Interviewer: What surface of the target does the binder cover?

Designer: The target is 4a-hydroxytetrahydrobiopterin dehydratase from Ottowia. An 82-residue minibinder covers a helical face and the exposed strand edge beside it. Nothing here comes from an assay: structures and effects on binding are all model predictions.

Interviewer: The target sequence is: MNIEAIPTGWQRTTQDGTPAIERRWRFADFHQTMAFVNAVAGVAHAQDHHPELAVGYGHCTVRYTTHDAGGLTARDLAAAEAVNALPQGQQQDAA

The starting binder is: GKTAADYLNELSKAKTLEEYIKAEQKIAKELKENGELEHIDDPKGPAVIFYNEKTGKYVAMKVSFKPDPNNPDEFILRLEKQ

Predicted starting complex, target first:
């Protein structure tokens, strides 16, 4: 797997000094924001790989890293791809 | 019994994170009583609920959260492995 090619819409960042990837979604209201959070929980459960979320009342940033590896792994990329595919994130207004 | 649409309607009434988490805890209790909940990490703690298509049941996954010190209108939410 190629950790140099991060999924569409994600950006490289750090989490407490550790290499990470993150993507921000915007929503019309808190209900849609939390519906997305619940869907991300489903991805995390299915893959046994859990992100950190920065949640507002109309947006959510999902951040993945593999702390035990000291950076990004293929698990982070696979999780990010699965989150990208969620229908709850497809309602994002791009205006 | 209630449908997914009935649960979404209950959740749509929440205007704060606390109201949302409390509504999800109530829903998780109802799902457990109906035999529709496969797993709940902490029946008294905050959780988020999702449907597991592989089992045909719901999961209530424990979360922890705290205010974001850099953004007081936001919170950091962590999904807990079980």
């Amino acid at each position: 797997m190629n950790i140099e090619a991060i999924p569409t819409g994600w950006q490289r960042t750090t989490q407490d000094g550790t290499p990470a990837i993150e993507r921000r979604w915007r929503f019309a209201d808190f209900h849609q924001t939390m519906a997305f959070v619940n869907a991300v929980a489903g991805v995390a459960h299915a893959q046994d790989h859990h992100p950190e979320l920065a949640v507002g009342y109309g947006h959510c940033t999902v951040r993945y890293t593999t702390h035990d590896a000291g950076g990004l792994t293929a698990r982070d990329l696979a999780a990010a791809e699965a989150v990208n595919a969620l229908p709850q994130g497809q309602q994002q207004d791009a205006a | 019994g209630k449908t997914a649409a009935d649960y979404l309607n209950e959740l749509s009434k929440a205007k704060t994170l606390e109201e949302y988490i409390k509504a999800e805890q109530k829903i998780a209790k109802e799902l457990k009583e109906n035999g529709e909940l496969e797993h709940i990490d902490d029946p008294k703690g905050p959780a988020v609920i999702f449907y597991n298509e592989k089992t045909g049941k719901y999961v209530a996954m424990k979360v922890s959260f705290k205010p974001d010190p850099n953004n007081p209108d936001e919170f950091i939410l962590r999904l807990e492995k079980q």

For the first step, should the binder changes V59L and K81T be avoided?

Designer: Yes, predicted binding drops. L59 gains packing against target H45, but T81, while still touching target H50, loses the lysine's salt bridge to D48. Either change could be responsible, and the starting design remains the running best.

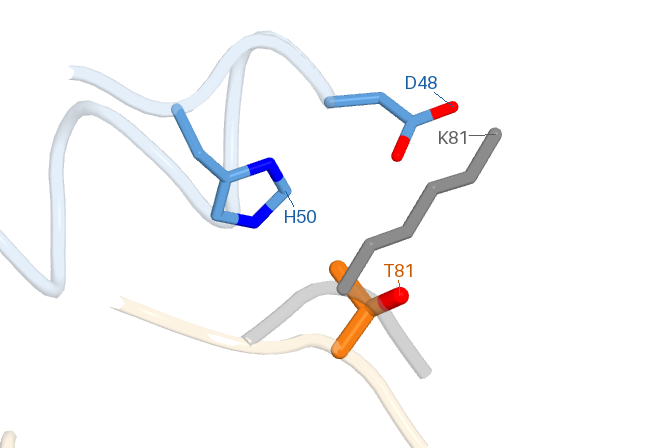
K81T beside target D48 and H50, with the old side chain gray, the new one orange and target residues blue. In every panel, a dashed line is a polar contact in that particular model; the description keeps to bonds found in a majority of the models.

Interviewer: Do D73T and I76A leave binding intact?

Designer: No, they impair it in the model. Loop position 73 only grazes the target either way. I76, on the binder's third strand, rests against target E52 and A54, and alanine is probably too short to cover them. Binder E74 also stops packing against target V55. Neither change stays.

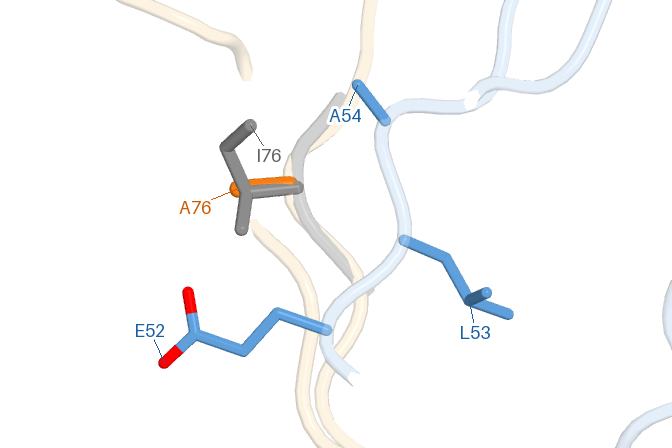
I76A with target E52, L53 and A54.

Interviewer: After L8E, D41K and L79F, does binding go down?

Designer: No, it is predicted to go up, making this the running best. In the first helix, E8 hydrogen-bonds to target H31, which leucine hardly reached. Loop position 41 has no stable contact before or after. F79 meets the same target residues as leucine, V40, A41, H50, P51 and L53, and may fill that largely nonpolar pocket better. The credit cannot be divided among them.

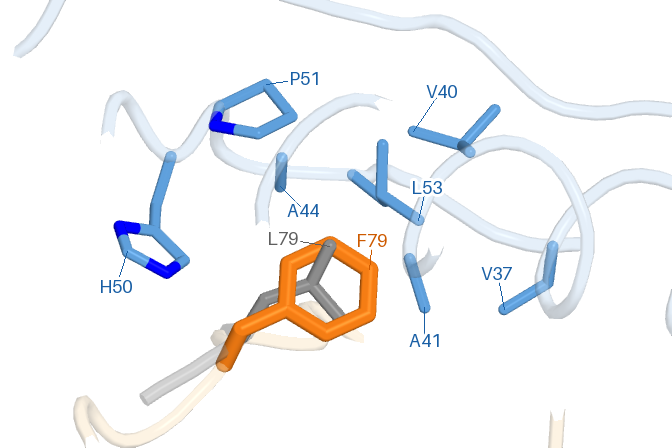
L79F among target V40, A41, H50, P51 and L53.

Interviewer: Do L17E, M61S and F79L make the binder stickier?

Designer: No, far less sticky by prediction, so they are discarded. Beforehand, L17 lies against target F30, M61 against A41 and H45, and F79 in its pocket. Afterwards the model cannot place the binder with confidence. Making two nonpolar contacts polar while shrinking another plausibly removes too much buried surface.

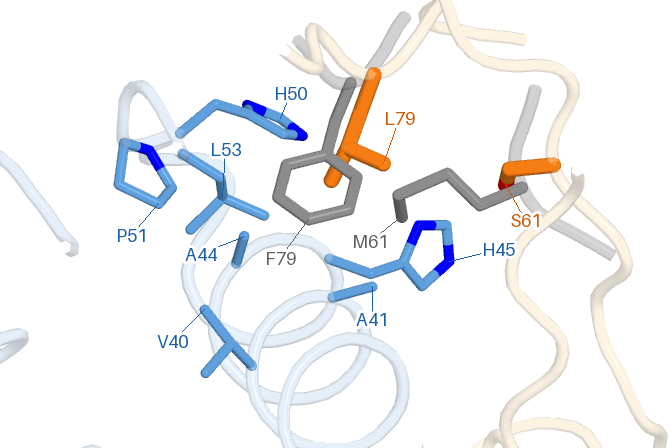
F79L and M61S with target V40, A41, H45, H50 and L53.

Interviewer: Is P43L harmful or helpful?

Designer: Helpful, the model suggests, and it joins the running best. Neither proline nor leucine at this loop position keeps hold of the target, so the contacts do not explain the gain.

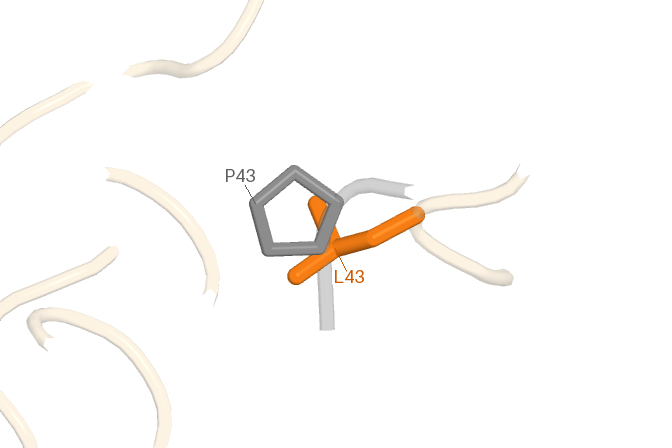
P43L, with no target residue near enough to be drawn.

Interviewer: Is binding better after I49L and K81P, or not?

Designer: Better, as computed, and both are carried forward. On the first strand, I49 only brushes target N38, whereas L49 makes a backbone hydrogen bond to it. P81 gives up the salt bridge to target D48 and leans on H50. That bridge therefore seems dispensable, though either change could supply the gain.

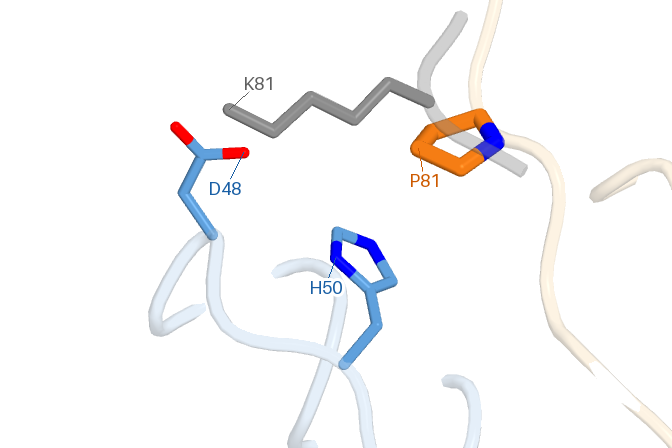
K81P with target D48 and H50.

Interviewer: Should L77A be avoided?

Designer: Not necessarily; it is predicted to be about neutral. Alanine loses the packing on target V55 but keeps both the packing and the backbone hydrogen bond with L53. Binder L17 also gains a backbone hydrogen bond to target Y57. Strand pairing may matter more here than side-chain bulk. The running best keeps leucine.

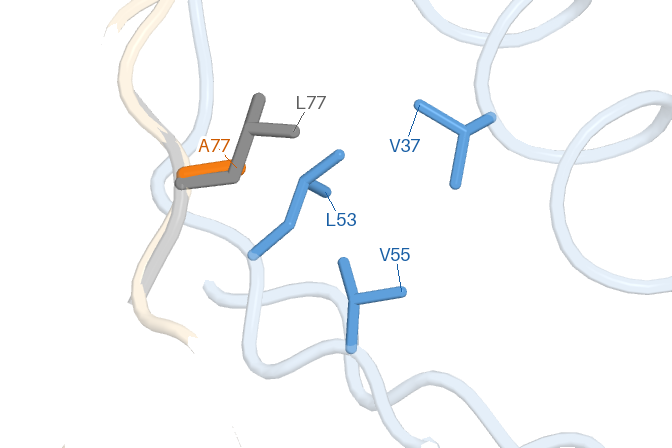
L77A with target V37, L53 and V55.

Interviewer: Does F50Q leave binding intact?

Designer: No, it badly impairs predicted binding and is rejected. F50, on the first strand, covers target A41, G42 and H45. Glutamine hydrogen-bonds to the backbone of N38 and G42 but leaves H45, and binder E24 loses its bond to N38. Alanine and glycine leave a shallow patch on a helix, which a flat ring probably covers better than a flexible polar chain.

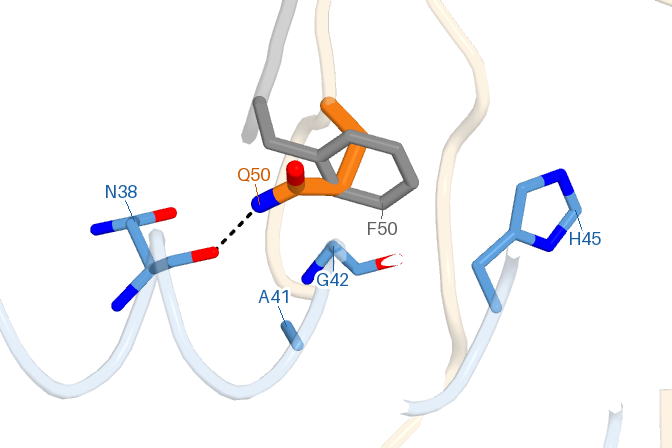
F50Q with target N38, A41, G42 and H45.

Interviewer: After I21L and E24H, both in the second helix, does binding go down?

Designer: Yes, it goes down in the model, so neither is kept. Position 21 makes no lasting contact either way, and H24 hydrogen-bonds to target N38 as glutamate does. Binder Y20 trades its packing on target H31 for a bond to N38, while L49 loses its own. That rearrangement may be the cost.

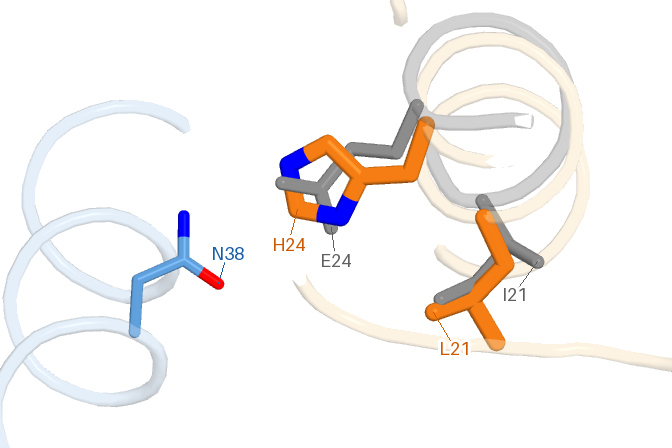
E24H and I21L with target N38.

Interviewer: Do V48A, F50N and P81Y make the binder stickier?

Designer: No, it is expected to be much less sticky, and the running best stands. Position 48 still skims target N38 and A41, and Y81 touches H50 as proline does. N50 bonds to the backbone of N38 but abandons A41 and H45, and binder L17 slips off target M34. The echo of F50Q makes the missing ring the leading suspect.

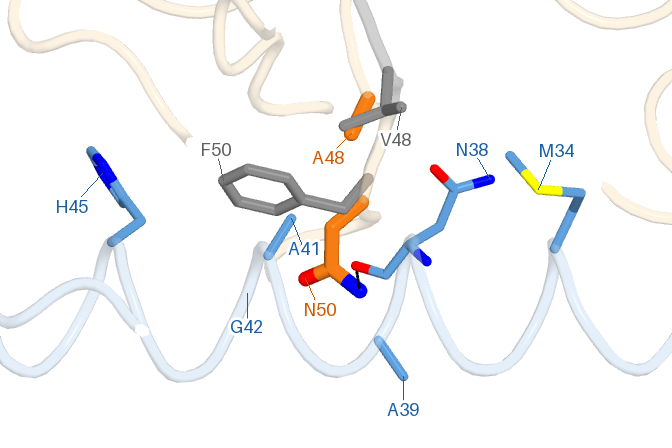
F50N and V48A with target N38, A41, G42 and H45.

Interviewer: Are Y20F and F50Y harmful or helpful?

Designer: Harmful together, going by the prediction, so both are dropped. Y20 packs against target F30, H31 and M34, while F20 retains only M34. Y50 covers the same target residues as phenylalanine, although binder L77 loses touch with target V55. One change removes a hydroxyl and the other adds one, and this step alone cannot separate them.

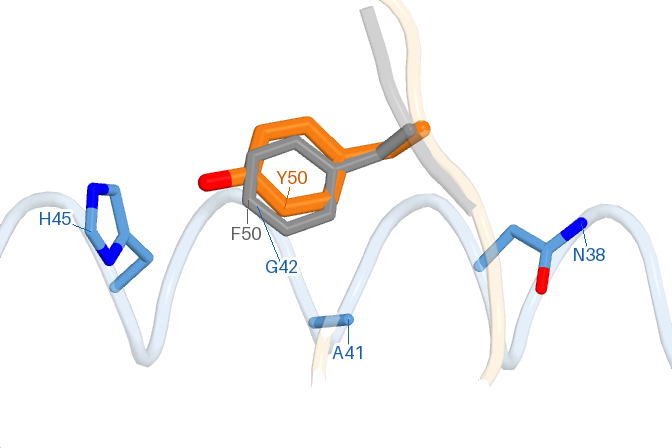
F50Y with target N38, A41, G42 and H45.

Interviewer: Is binding better after L49I and F79L, or not?

Designer: It is predicted to be worse, and the running best is unchanged. Both changes restore starting residues. I49 lacks the backbone hydrogen bond to target N38, and L79 lines the same pocket with a smaller side chain. At least one of L49 and F79 appears to earn its place.

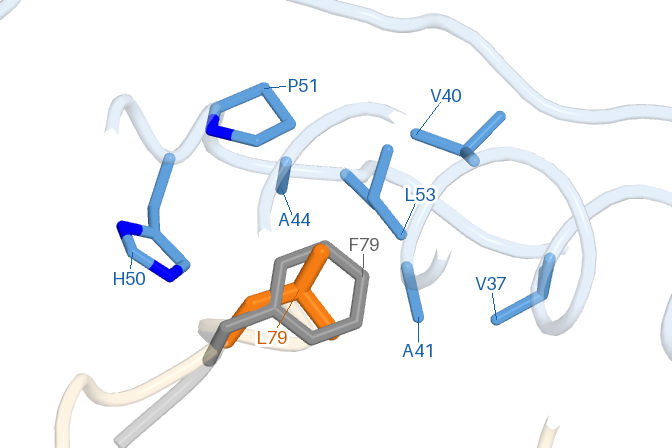
F79L among target V40, A41, H50, P51 and L53.

Interviewer: Should E8I, Y20F and R78Y be avoided?

Designer: As a set, yes; computed binding drops, and they are left behind. Isoleucine cannot make glutamate's hydrogen bond to target H31, and F20 again touches only M34. Y78 still lies against target E52 but lacks the charge for arginine's salt bridge. The lost polar partnerships are plausible causes, though neither is isolated.

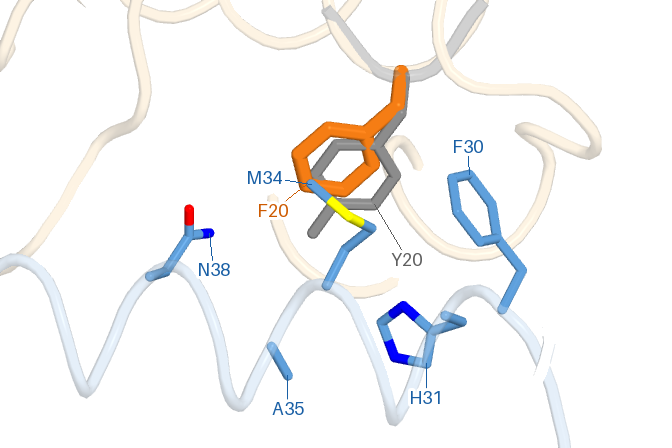
Y20F with target F30, H31 and M34.

Interviewer: Do T16W, F50Y and M61T leave binding intact?

Designer: No, modelled binding falls sharply, and none is adopted. In a loop, W16 gains packing on target F30, and Y50 adds a hydrogen bond to H45. But on the second strand, T61 loses methionine's reach to target A41, H45 and H50. Binder E8, S12 and Y20 all come away from target H31 too. The new contacts apparently cannot offset these losses.

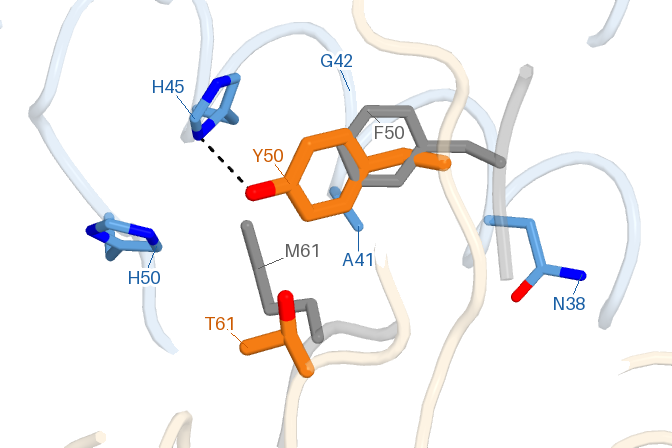
F50Y and M61T with target N38, A41, G42, H45 and H50.

Interviewer: After L49P and M61S, does binding go down?

Designer: Yes, steeply in the prediction, so the running best holds. P49 loses the backbone hydrogen bond to target N38, and proline, lacking an amide hydrogen, often disrupts strands. S61 falls short of target A41, H45 and H50, and binder F79 loses V40. Every step that shortens M61 fares far worse, though always alongside other changes.

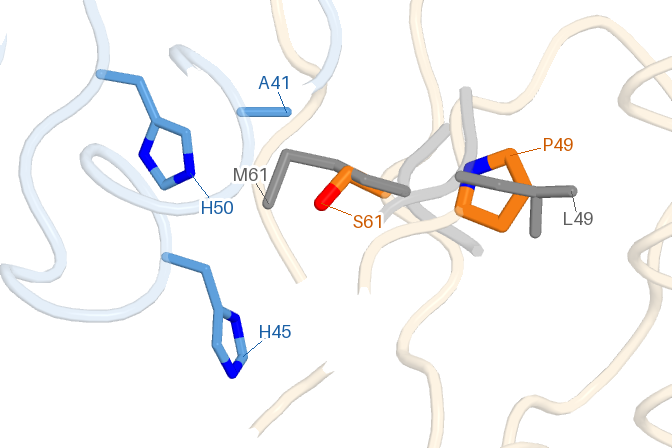
M61S and L49P with target A41, H45 and H50.

Interviewer: Does Y20F alone make the binder stickier?

Designer: No, it is predicted to be about equally sticky, and tyrosine stays. F20 gives up target F30 and H31 but keeps M34, which seems sufficient. That points to F50Y as the liability in their earlier pairing, perhaps because its hydroxyl suits the shallow patch poorly. It likewise shifts suspicion toward E8I or R78Y in their step.

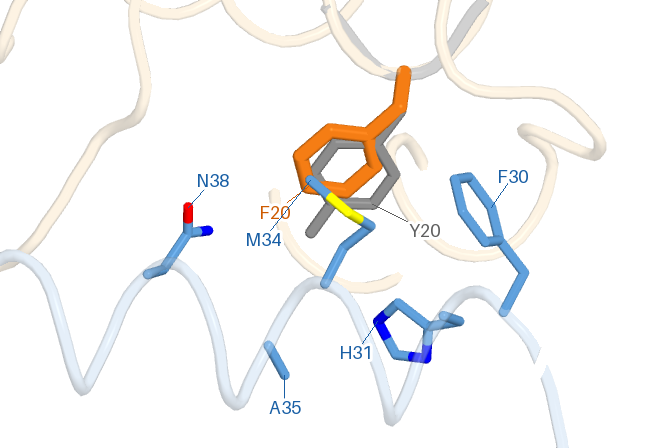
Y20F with target F30, H31 and M34.

Interviewer: Which design is best overall?

Designer: The one carrying L8E, D41K, P43L, I49L, L79F and K81P. Its predicted binding is far better than the starting design's, and the model is confident in its interface.

Its sequence is: GKTAADYENELSKAKTLEEYIKAEQKIAKELKENGELEHIKDLKGPAVLFYNEKTGKYVAMKVSFKPDPNNPDEFILRFEPQ

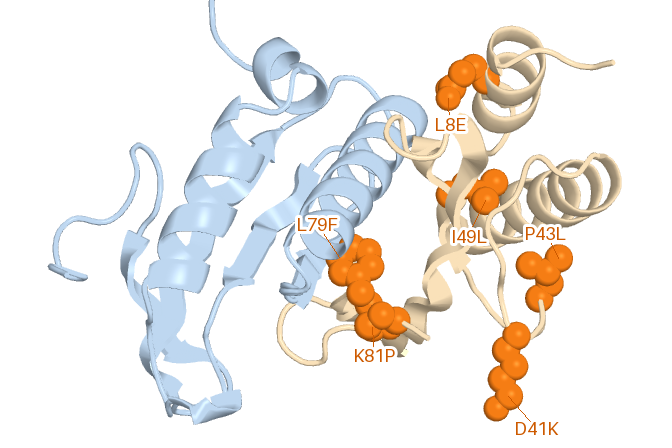
The final complex, with the target pale blue, the binder pale orange and side chains that differ from the start as orange spheres.

Interviewer: What does this target want from a binder?

Designer: The predictions favor a nonpolar center beside a paired strand. Binder position 50 needs phenylalanine most clearly, covering target A41, G42 and H45. They also favor a long methionine at 61 reaching H45 and H50, and probably phenylalanine in the pocket at 79. Binder F75 and L77 pair through their backbones with target V55 and L53, with I76 packing alongside, while L17 and a ring at 20 cover target M34.

Around that center, the favored design has polar partners: binder E8 for target H31, E24 and the L49 backbone for N38, E74 for R24 and H59, and R78 for E52. Their individual worth is less certain. Alanine at 77 and phenylalanine at 20 are each tolerated, and leucine at 43 helps for reasons the contacts do not show. The predictions argue against polar replacements at 50, even tyrosine, and more tentatively against short side chains at 61 or 76 and proline at 49.